The target was a phosphomevalonate dehydratase small subunit-like domain-containing protein from Rhodospirillales.

Target sequence: MILRGEVLIDGKAEGPLFRLGKPISFWGGVDPMTGRIIDPRHPDHGATVARTVLTLTETIGSSSSSAVMLELLSKGLAPCALLMGRPDAILTLGVVVAREIGIGSIPVLQVDVTRIPRAGNATIVEGGEISFAD

Starting binder sequence: MNPFKSILEMMREAFLESYEKGDGDEFFRIFKELVAKNPDLAEFIEEAAEELNIDPEEVLKAVYEALKIFLERELKQ

Modelled complex:
């Protein structure tokens, strides 16, 4: 199966799909030192976002989430791609800053989340094409 | 010069200069003044705000927060 997302930040990635069970704030909800979801009331508490093709419908916005994303990228603990139903501009700006200062980047796409499998692997190529495998 | 490299250099200088009297609010104020005096960065902020459909002040804050963290880590190595 192949889908096309709208490109916010172009790039390529490959990794395991991880779909968040409910919205999260990267500020306070994700530990930048470990890449793990630390909100104890979140259904995915304890899971890692590191090196996943992370799929989420929306975030709980925070201006500090750009810093958390940059910190994750600098430590190699960020997702390898972000697939968002409702884009988070602040989180995306964290990736932009990381790229511009030379520490890394990942593809960020807007997608119809209802069309993304909940499990398996995804491959993203430049131009926003997404393919899936078990 | 890359405008992000230029702003990083100016923030580094301001960070060191303001350390004896500054705090978080003072650093953000200085950052805003530096951006206002750098046409390439001011244009980036406005274009990003328009493209992302958010208030330019929110773009300023997001960029500032990310750069501040990067600078703090470089100083501690």
């Amino acid at each position: 199966m192949i889908l096309r997302g709208e490109v916010l930040i172009d790039g390529k990635a490959e990794g395991p799909l991880f779909r968040l069970g409910k919205p999260i704030s990267f500020w306070g909800g994700v530990d930048p030192m470990t890449g793990r979801i630390i909100d104890p009331r979140h259904p995915d508490h304890g899971a890692t976002v590191a090196r996943t093709v992370l799929t989420l419908t929306e975030t709980i916005g925070s201006s500090s989430s750009s810093a958390v994303m940059l910190e994750l990228l600098s430590k190699g603990l960020a997702p390898c791609a972000l697939l968002m139903g409702r884009p988070d501009a602040i989180l995306t700006l964290g990736v932009v800053v990381a790229r511009e200062i030379g520490i890394g980047s990942i593809p960020v796409l807007q997608v119809d989340v209802t069309r993304i499998p909940r499990a398996g692997n995804a491959t993203i190529v430049e131009g926003g094409e997404i393919s899936f495998a078990d | 010069m890359n405008p992000f490299k230029s702003i990083l250099e100016m923030m580094r200088e301001a960070f060191l200069e303001s350390y004896e009297k500054g705090d978080g609010d003072e650093f953000f104020r200085i950052f805003k003044e530096l951006v206002a005096k750098n046409p390439d960065l001011a244009e980036f902020i406005e274009e990003a705000a328009e493209e992302l459909n958010i208030d330019p002040e929110e773009v300023l804050k997001a960029v500032y927060e990310a750069l501040k963290i990067f600078l703090e880590r470089e100083l501690k190595q």

All structures here were predicted, and every binding outcome was computed from those models rather than measured.

The first variant was F4Y/F44L. In the starting binder, F4 rested against target E100 and F44 against target V96. Predicted binding was weaker, and the variant could not be placed reliably on the target. The added hydroxyl or the lost ring may have disturbed the fit, but the two were not separated.

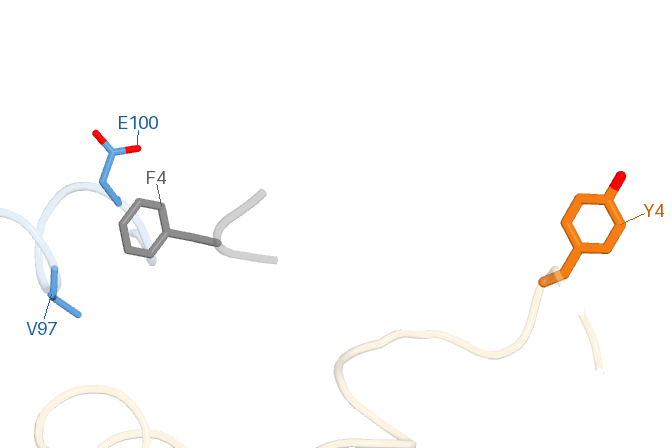
F4Y near target V97 and E100, overlaid on the earlier design's pose, with the old side chain gray, the new one orange and target residues blue. These views use one predicted model apiece and draw its polar contacts as dashes; a bond that most other predictions lack is treated as absent in the text.

L52K replaced a leucine in binder helix 3 that lay against target A89 and L93. It underperformed the starting design in silico and gave no dependable binding mode. A charged lysine was probably a poor partner for these nonpolar side chains.

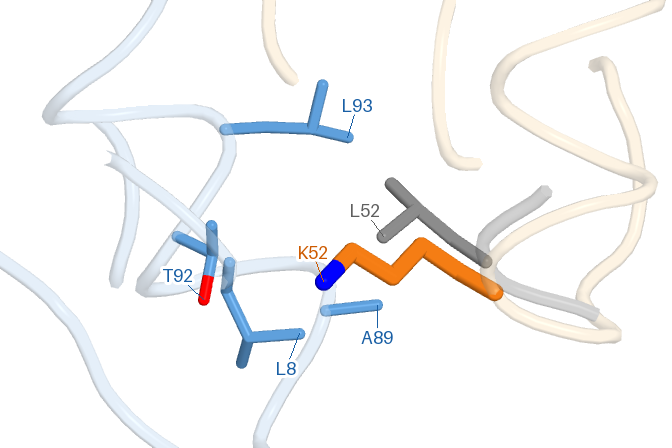
L52K overlaid on the earlier design's pose, with target L8, A89, T92 and L93.

V59A shortened a side chain in binder helix 4 that contacted target L93. Predicted binding was stronger, and this variant became the current lead. A59 only grazed L93, while binder L52 gained a contact with target T92. Removing bulk may have let the neighboring leucine settle more fully against the target helix.

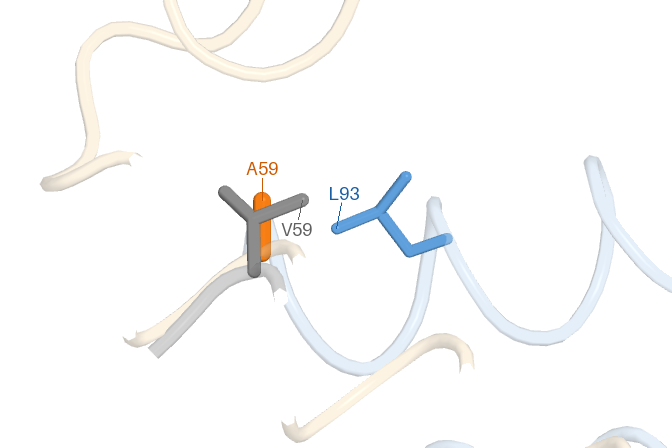
V59A beside target L93.

F44Y/L52V altered binder helix 3, where F44 met target V96 and E100, and L52 covered target A89, T92 and L93. The pair underperformed the current lead by a wide margin in silico, leaving the docking uncertain. Valine may have been too short for its patch, although the tyrosine hydroxyl could also have contributed.

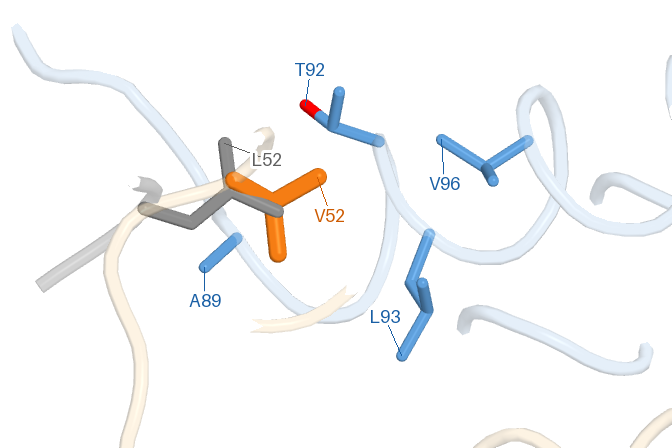
L52V with target A89, T92, L93 and V96.

A59S/E65S put serines at two lightly engaged binder positions: A59 was near target L93, and E65 skimmed target S63, S64, S66 and A67. Predicted binding was much weaker, and no trustworthy complex emerged. Such faint contacts did not explain the loss. Serine favors helices less than either original residue, so helix 4 may have been destabilized.

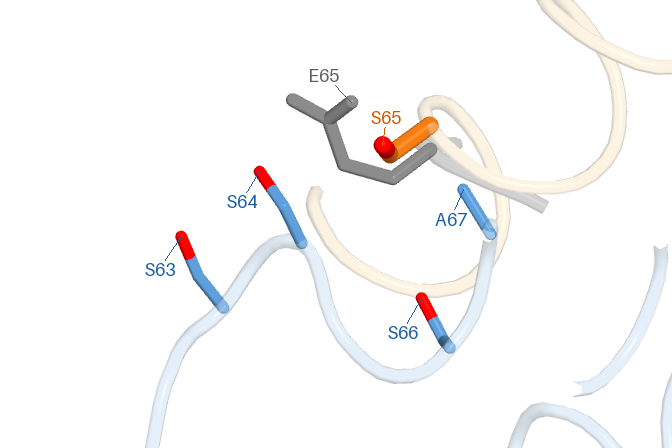
E65S with target S63, S64, S66 and A67.

Next came A66L/R73K. Binder A66 sat against target S66, L70 and V97, while binder R73 touched target E71, hydrogen-bonded to S74 and lay near the like-charged K75. The variant fell far short of the current lead in silico, and its position on the target was unresolved. Leucine may have overfilled the alanine's space, though the effect of the lysine could not be excluded.

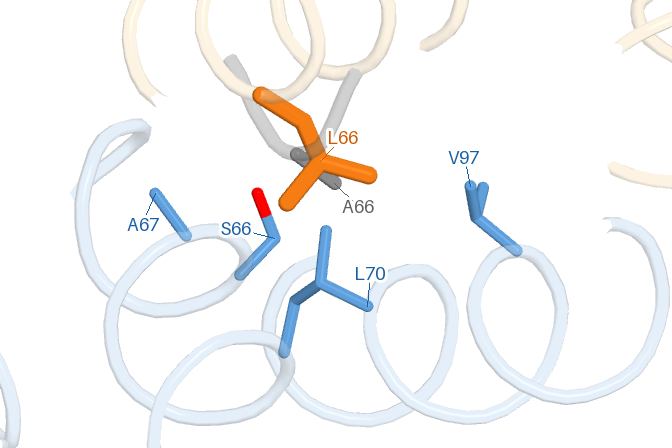
A66L with target S66, A67, L70 and V97.

L52I swapped the binder leucine on target A89, T92 and L93 for its isomer. Predicted binding was far weaker, with no reliable placement. Isoleucine is similarly hydrophobic but branches closer to the backbone, which suggested that side-chain shape mattered here.

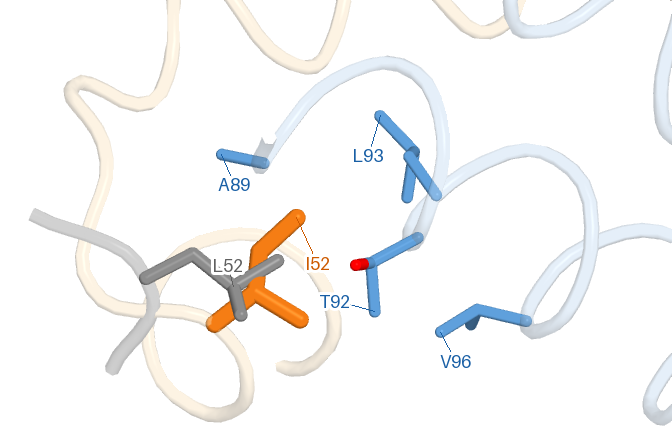
L52I with target A89, T92, L93 and V96.

E65D/R73M shortened the binder glutamate bordering target S63, S64, S66 and A67, and replaced the arginine beside target E71, S74 and K75. It greatly outperformed the V59A design in silico and became the current lead, carrying V59A/E65D/R73M. D65 kept the same faint contacts. M73 still lay against E71, but both the hydrogen bond to S74 and the positive charge near K75 were gone. Relief of that repulsion was a plausible explanation, although this variant could not divide the credit between its substitutions.

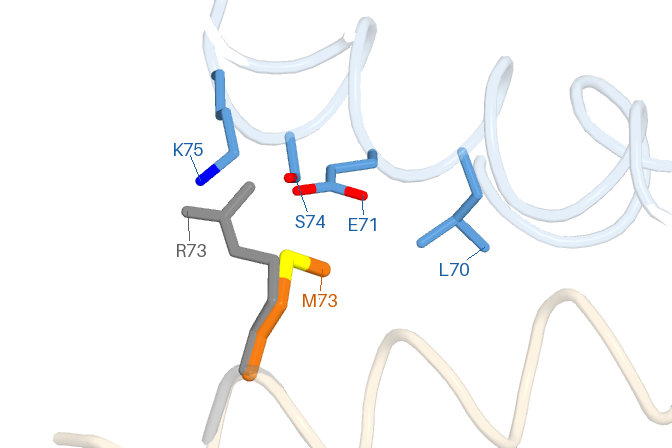
R73M with target L70, E71, S74 and K75.

L52H introduced an imidazole ring where the binder leucine spanned target A89, T92 and L93. Predicted binding was much weaker than for the current lead. H52 retained A89 and T92 but lost L93, and binder F44 lost target E100. The flat, more polar ring apparently could not reproduce leucine's hydrophobic fit.

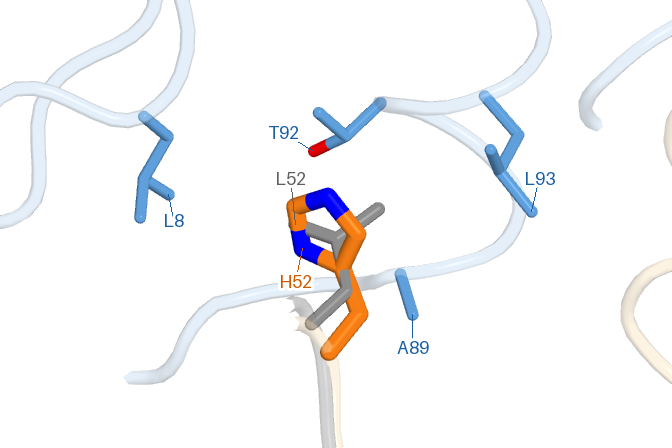
L52H with target L8, A89, T92 and L93.

L52H/A62T combined that histidine with a substitution in binder helix 4. A62 had nestled against target I90 and L93, with its backbone hydrogen-bonded to target S66. The combination underperformed badly in silico and yielded no credible complex. L52H was costly by itself, so the threonine's share was unclear.

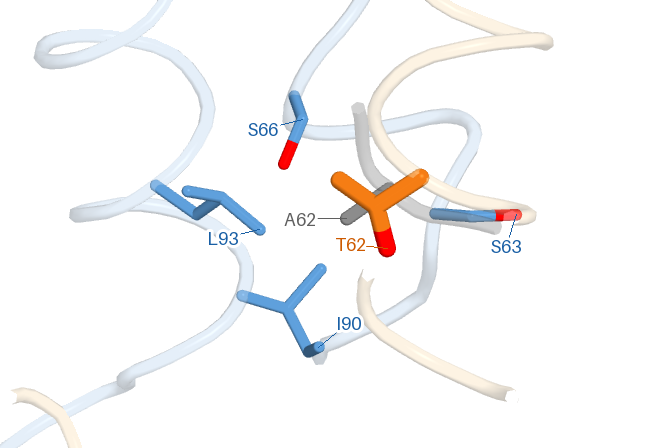
A62T with target S63, S66, I90 and L93.

K5Q/L52H changed the same leucine along with a lysine in binder helix 1 that brushed target E100 and I101. Again, predicted binding was far weaker. Q5 formed a hydrogen bond to the backbone of I101, and binder F4 and L67 also gained contact with I101. However, H52 held only A89, and binder F44 lost E100. The additions around I101 evidently did not make up for losing the leucine.

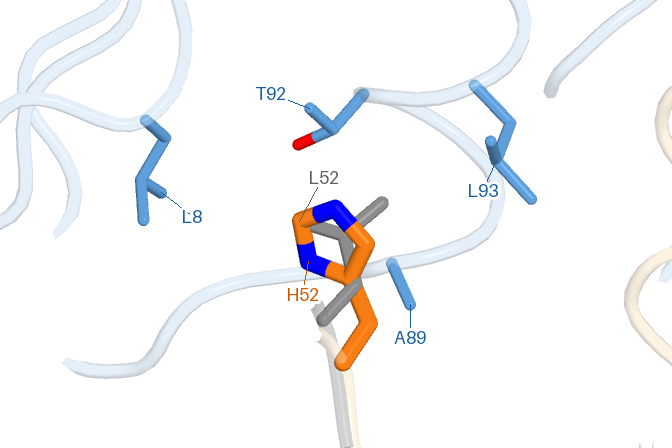
L52H, in the K5Q/L52H variant, with target L8, A89, T92 and L93.

A62T was then tested alone, replacing the binder alanine next to target S66, I90 and L93. It substantially underperformed the current lead in silico, and its docking was unreliable. A backbone hydrogen bond requires close approach, and the larger, branched threonine probably did not fit at that distance.

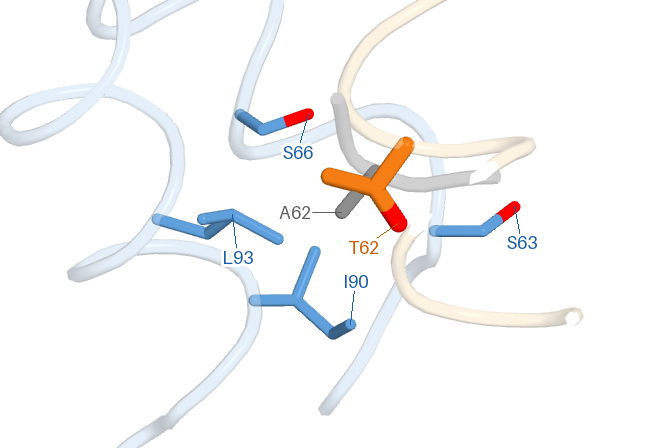
A62T alone, with target S63, S66, I90 and L93.

G24H/A66V changed a glycine in binder helix 2 that had no consistent target contact, and the alanine facing target S66, L70 and V97. Predicted binding was much weaker. H24 made no lasting contact either, and V66 kept the alanine's partners. Elsewhere, binder F4 gained target V97 and I101, and binder F44 traded E100 for L93. Binder L52 lost T92, and the hydrogen bond from binder A62 to target S66 disappeared. Valine may have shifted the binder's seating, though an effect of G24H on the fold was also possible.

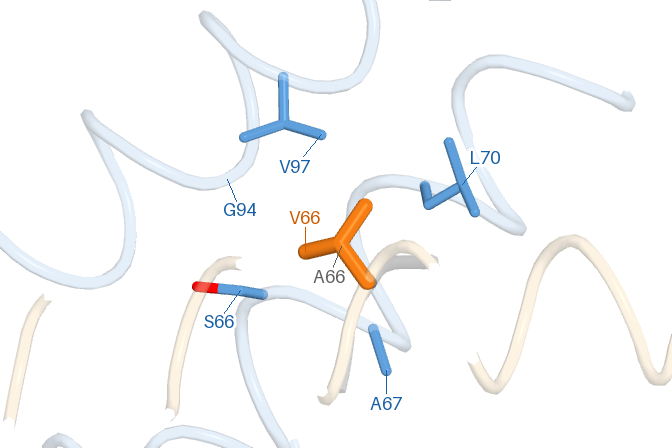
A66V with target S66, A67, L70, G94 and V97.

L52H/I69A replaced the binder leucine on target A89, T92 and L93 and trimmed an isoleucine that touched target A67 and L70. In silico it underperformed heavily. H52 again missed L93, while A69 kept A67 and exchanged L70 for E71. Binder F4 gained target V97, and binder F44 lost E100. The resemblance to L52H alone suggested that the histidine was enough to explain the result.

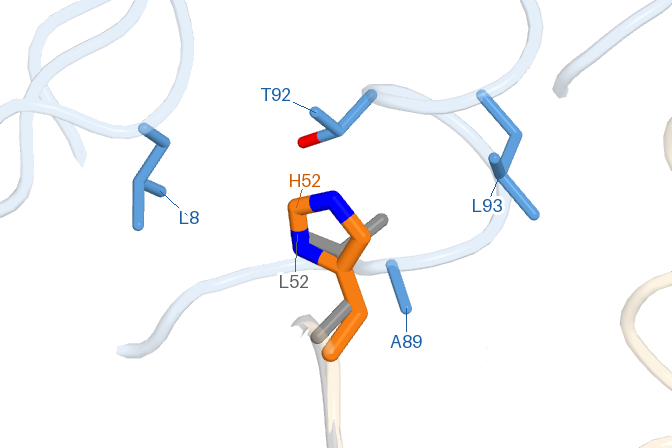
L52H, in the L52H/I69A variant, with target L8, A89, T92 and L93.

K61E/A66V reversed the charge of a binder residue that grazed target S63 and enlarged the alanine against target S66, L70 and V97. Predicted binding was far weaker. Both new residues kept the old partners, and binder F4 gained V97 and I101. However, binder V63 and L67 lost target V97, and binder F70 lost target L70. Extra bulk at position 66 may have pushed helix 4 away, consistent with the other enlargements there, although none was tested alone.

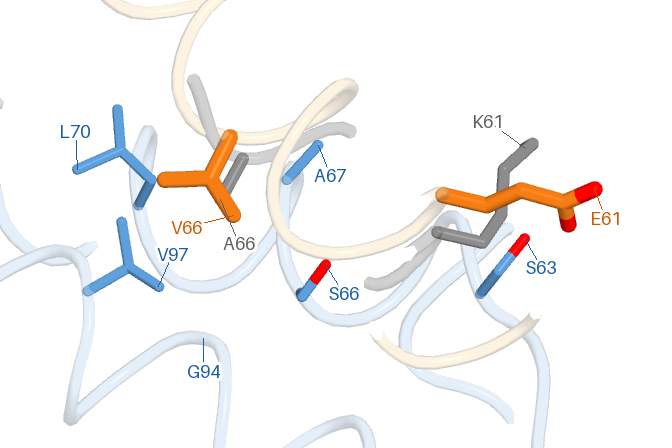
A66V and K61E with target S63, S66, A67, L70, G94 and V97.

D65E/I69A restored the binder glutamate near target S63, S64, S66 and A67, and shortened the isoleucine on target A67 and L70. Predicted binding was essentially unchanged, and the current lead was kept. E65 made the same slight contacts as D65, while A69 touched A67 and E71. Unless the substitutions offset each other, both were tolerated, which pointed to R73M as the main source of the earlier large gain.

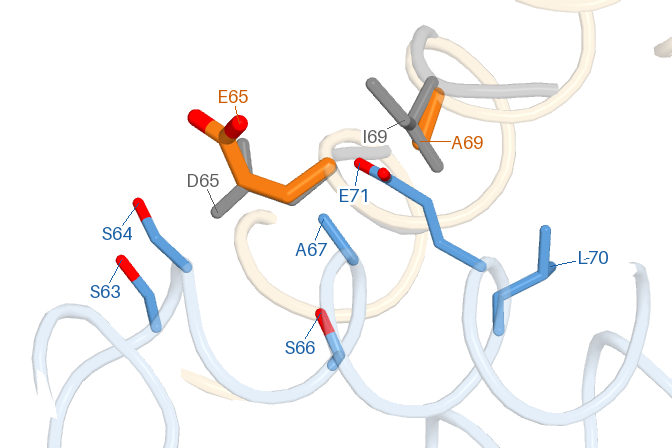
I69A and D65E with target S63, S64, S66, A67, L70 and E71.

The best design overall was V59A/E65D/R73M. It had a confidently modelled interface and far outperformed the starting binder in silico.

Final binder sequence: MNPFKSILEMMREAFLESYEKGDGDEFFRIFKELVAKNPDLAEFIEEAAEELNIDPEEALKAVYDALKIFLEMELKQ

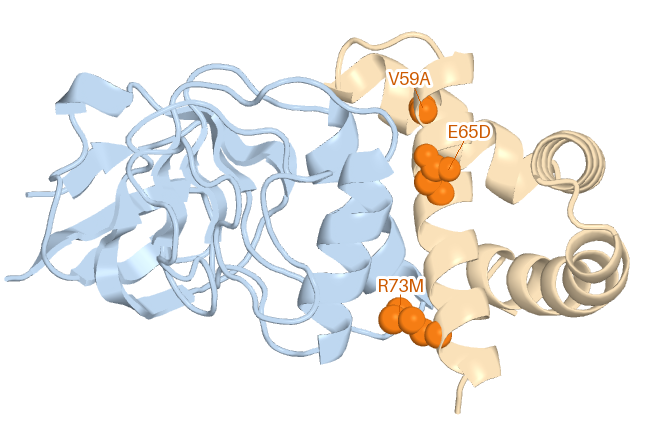
The final complex, with the target pale blue, the binder pale orange and side chains differing from the start as orange spheres.

The predictions favored a mostly nonpolar binder face fitted closely to the target helices bearing S66 to K75 and A89 to I101. Binder helix 4 carried much of it, with A62 against target I90 and L93, A66 against L70 and V97, V63 and L67 on V97, and F70 on L70, I101 and I103. From the other binder helices, L52 covered target A89, T92 and L93, F44 met V96 and E100, F4 met E100, and L8 met I101.

On the binder, the models preferred leucine at 52 and alanine at 59, 62 and probably 66. Uncharged methionine appeared to suit position 73, near target K75, whereas position 65 seemed to accept either acidic residue and position 69 a smaller side chain. The substitutions to avoid, by these predictions, were charged, polar or β-branched residues at 52 and added bulk at 62 or, less certainly, 66.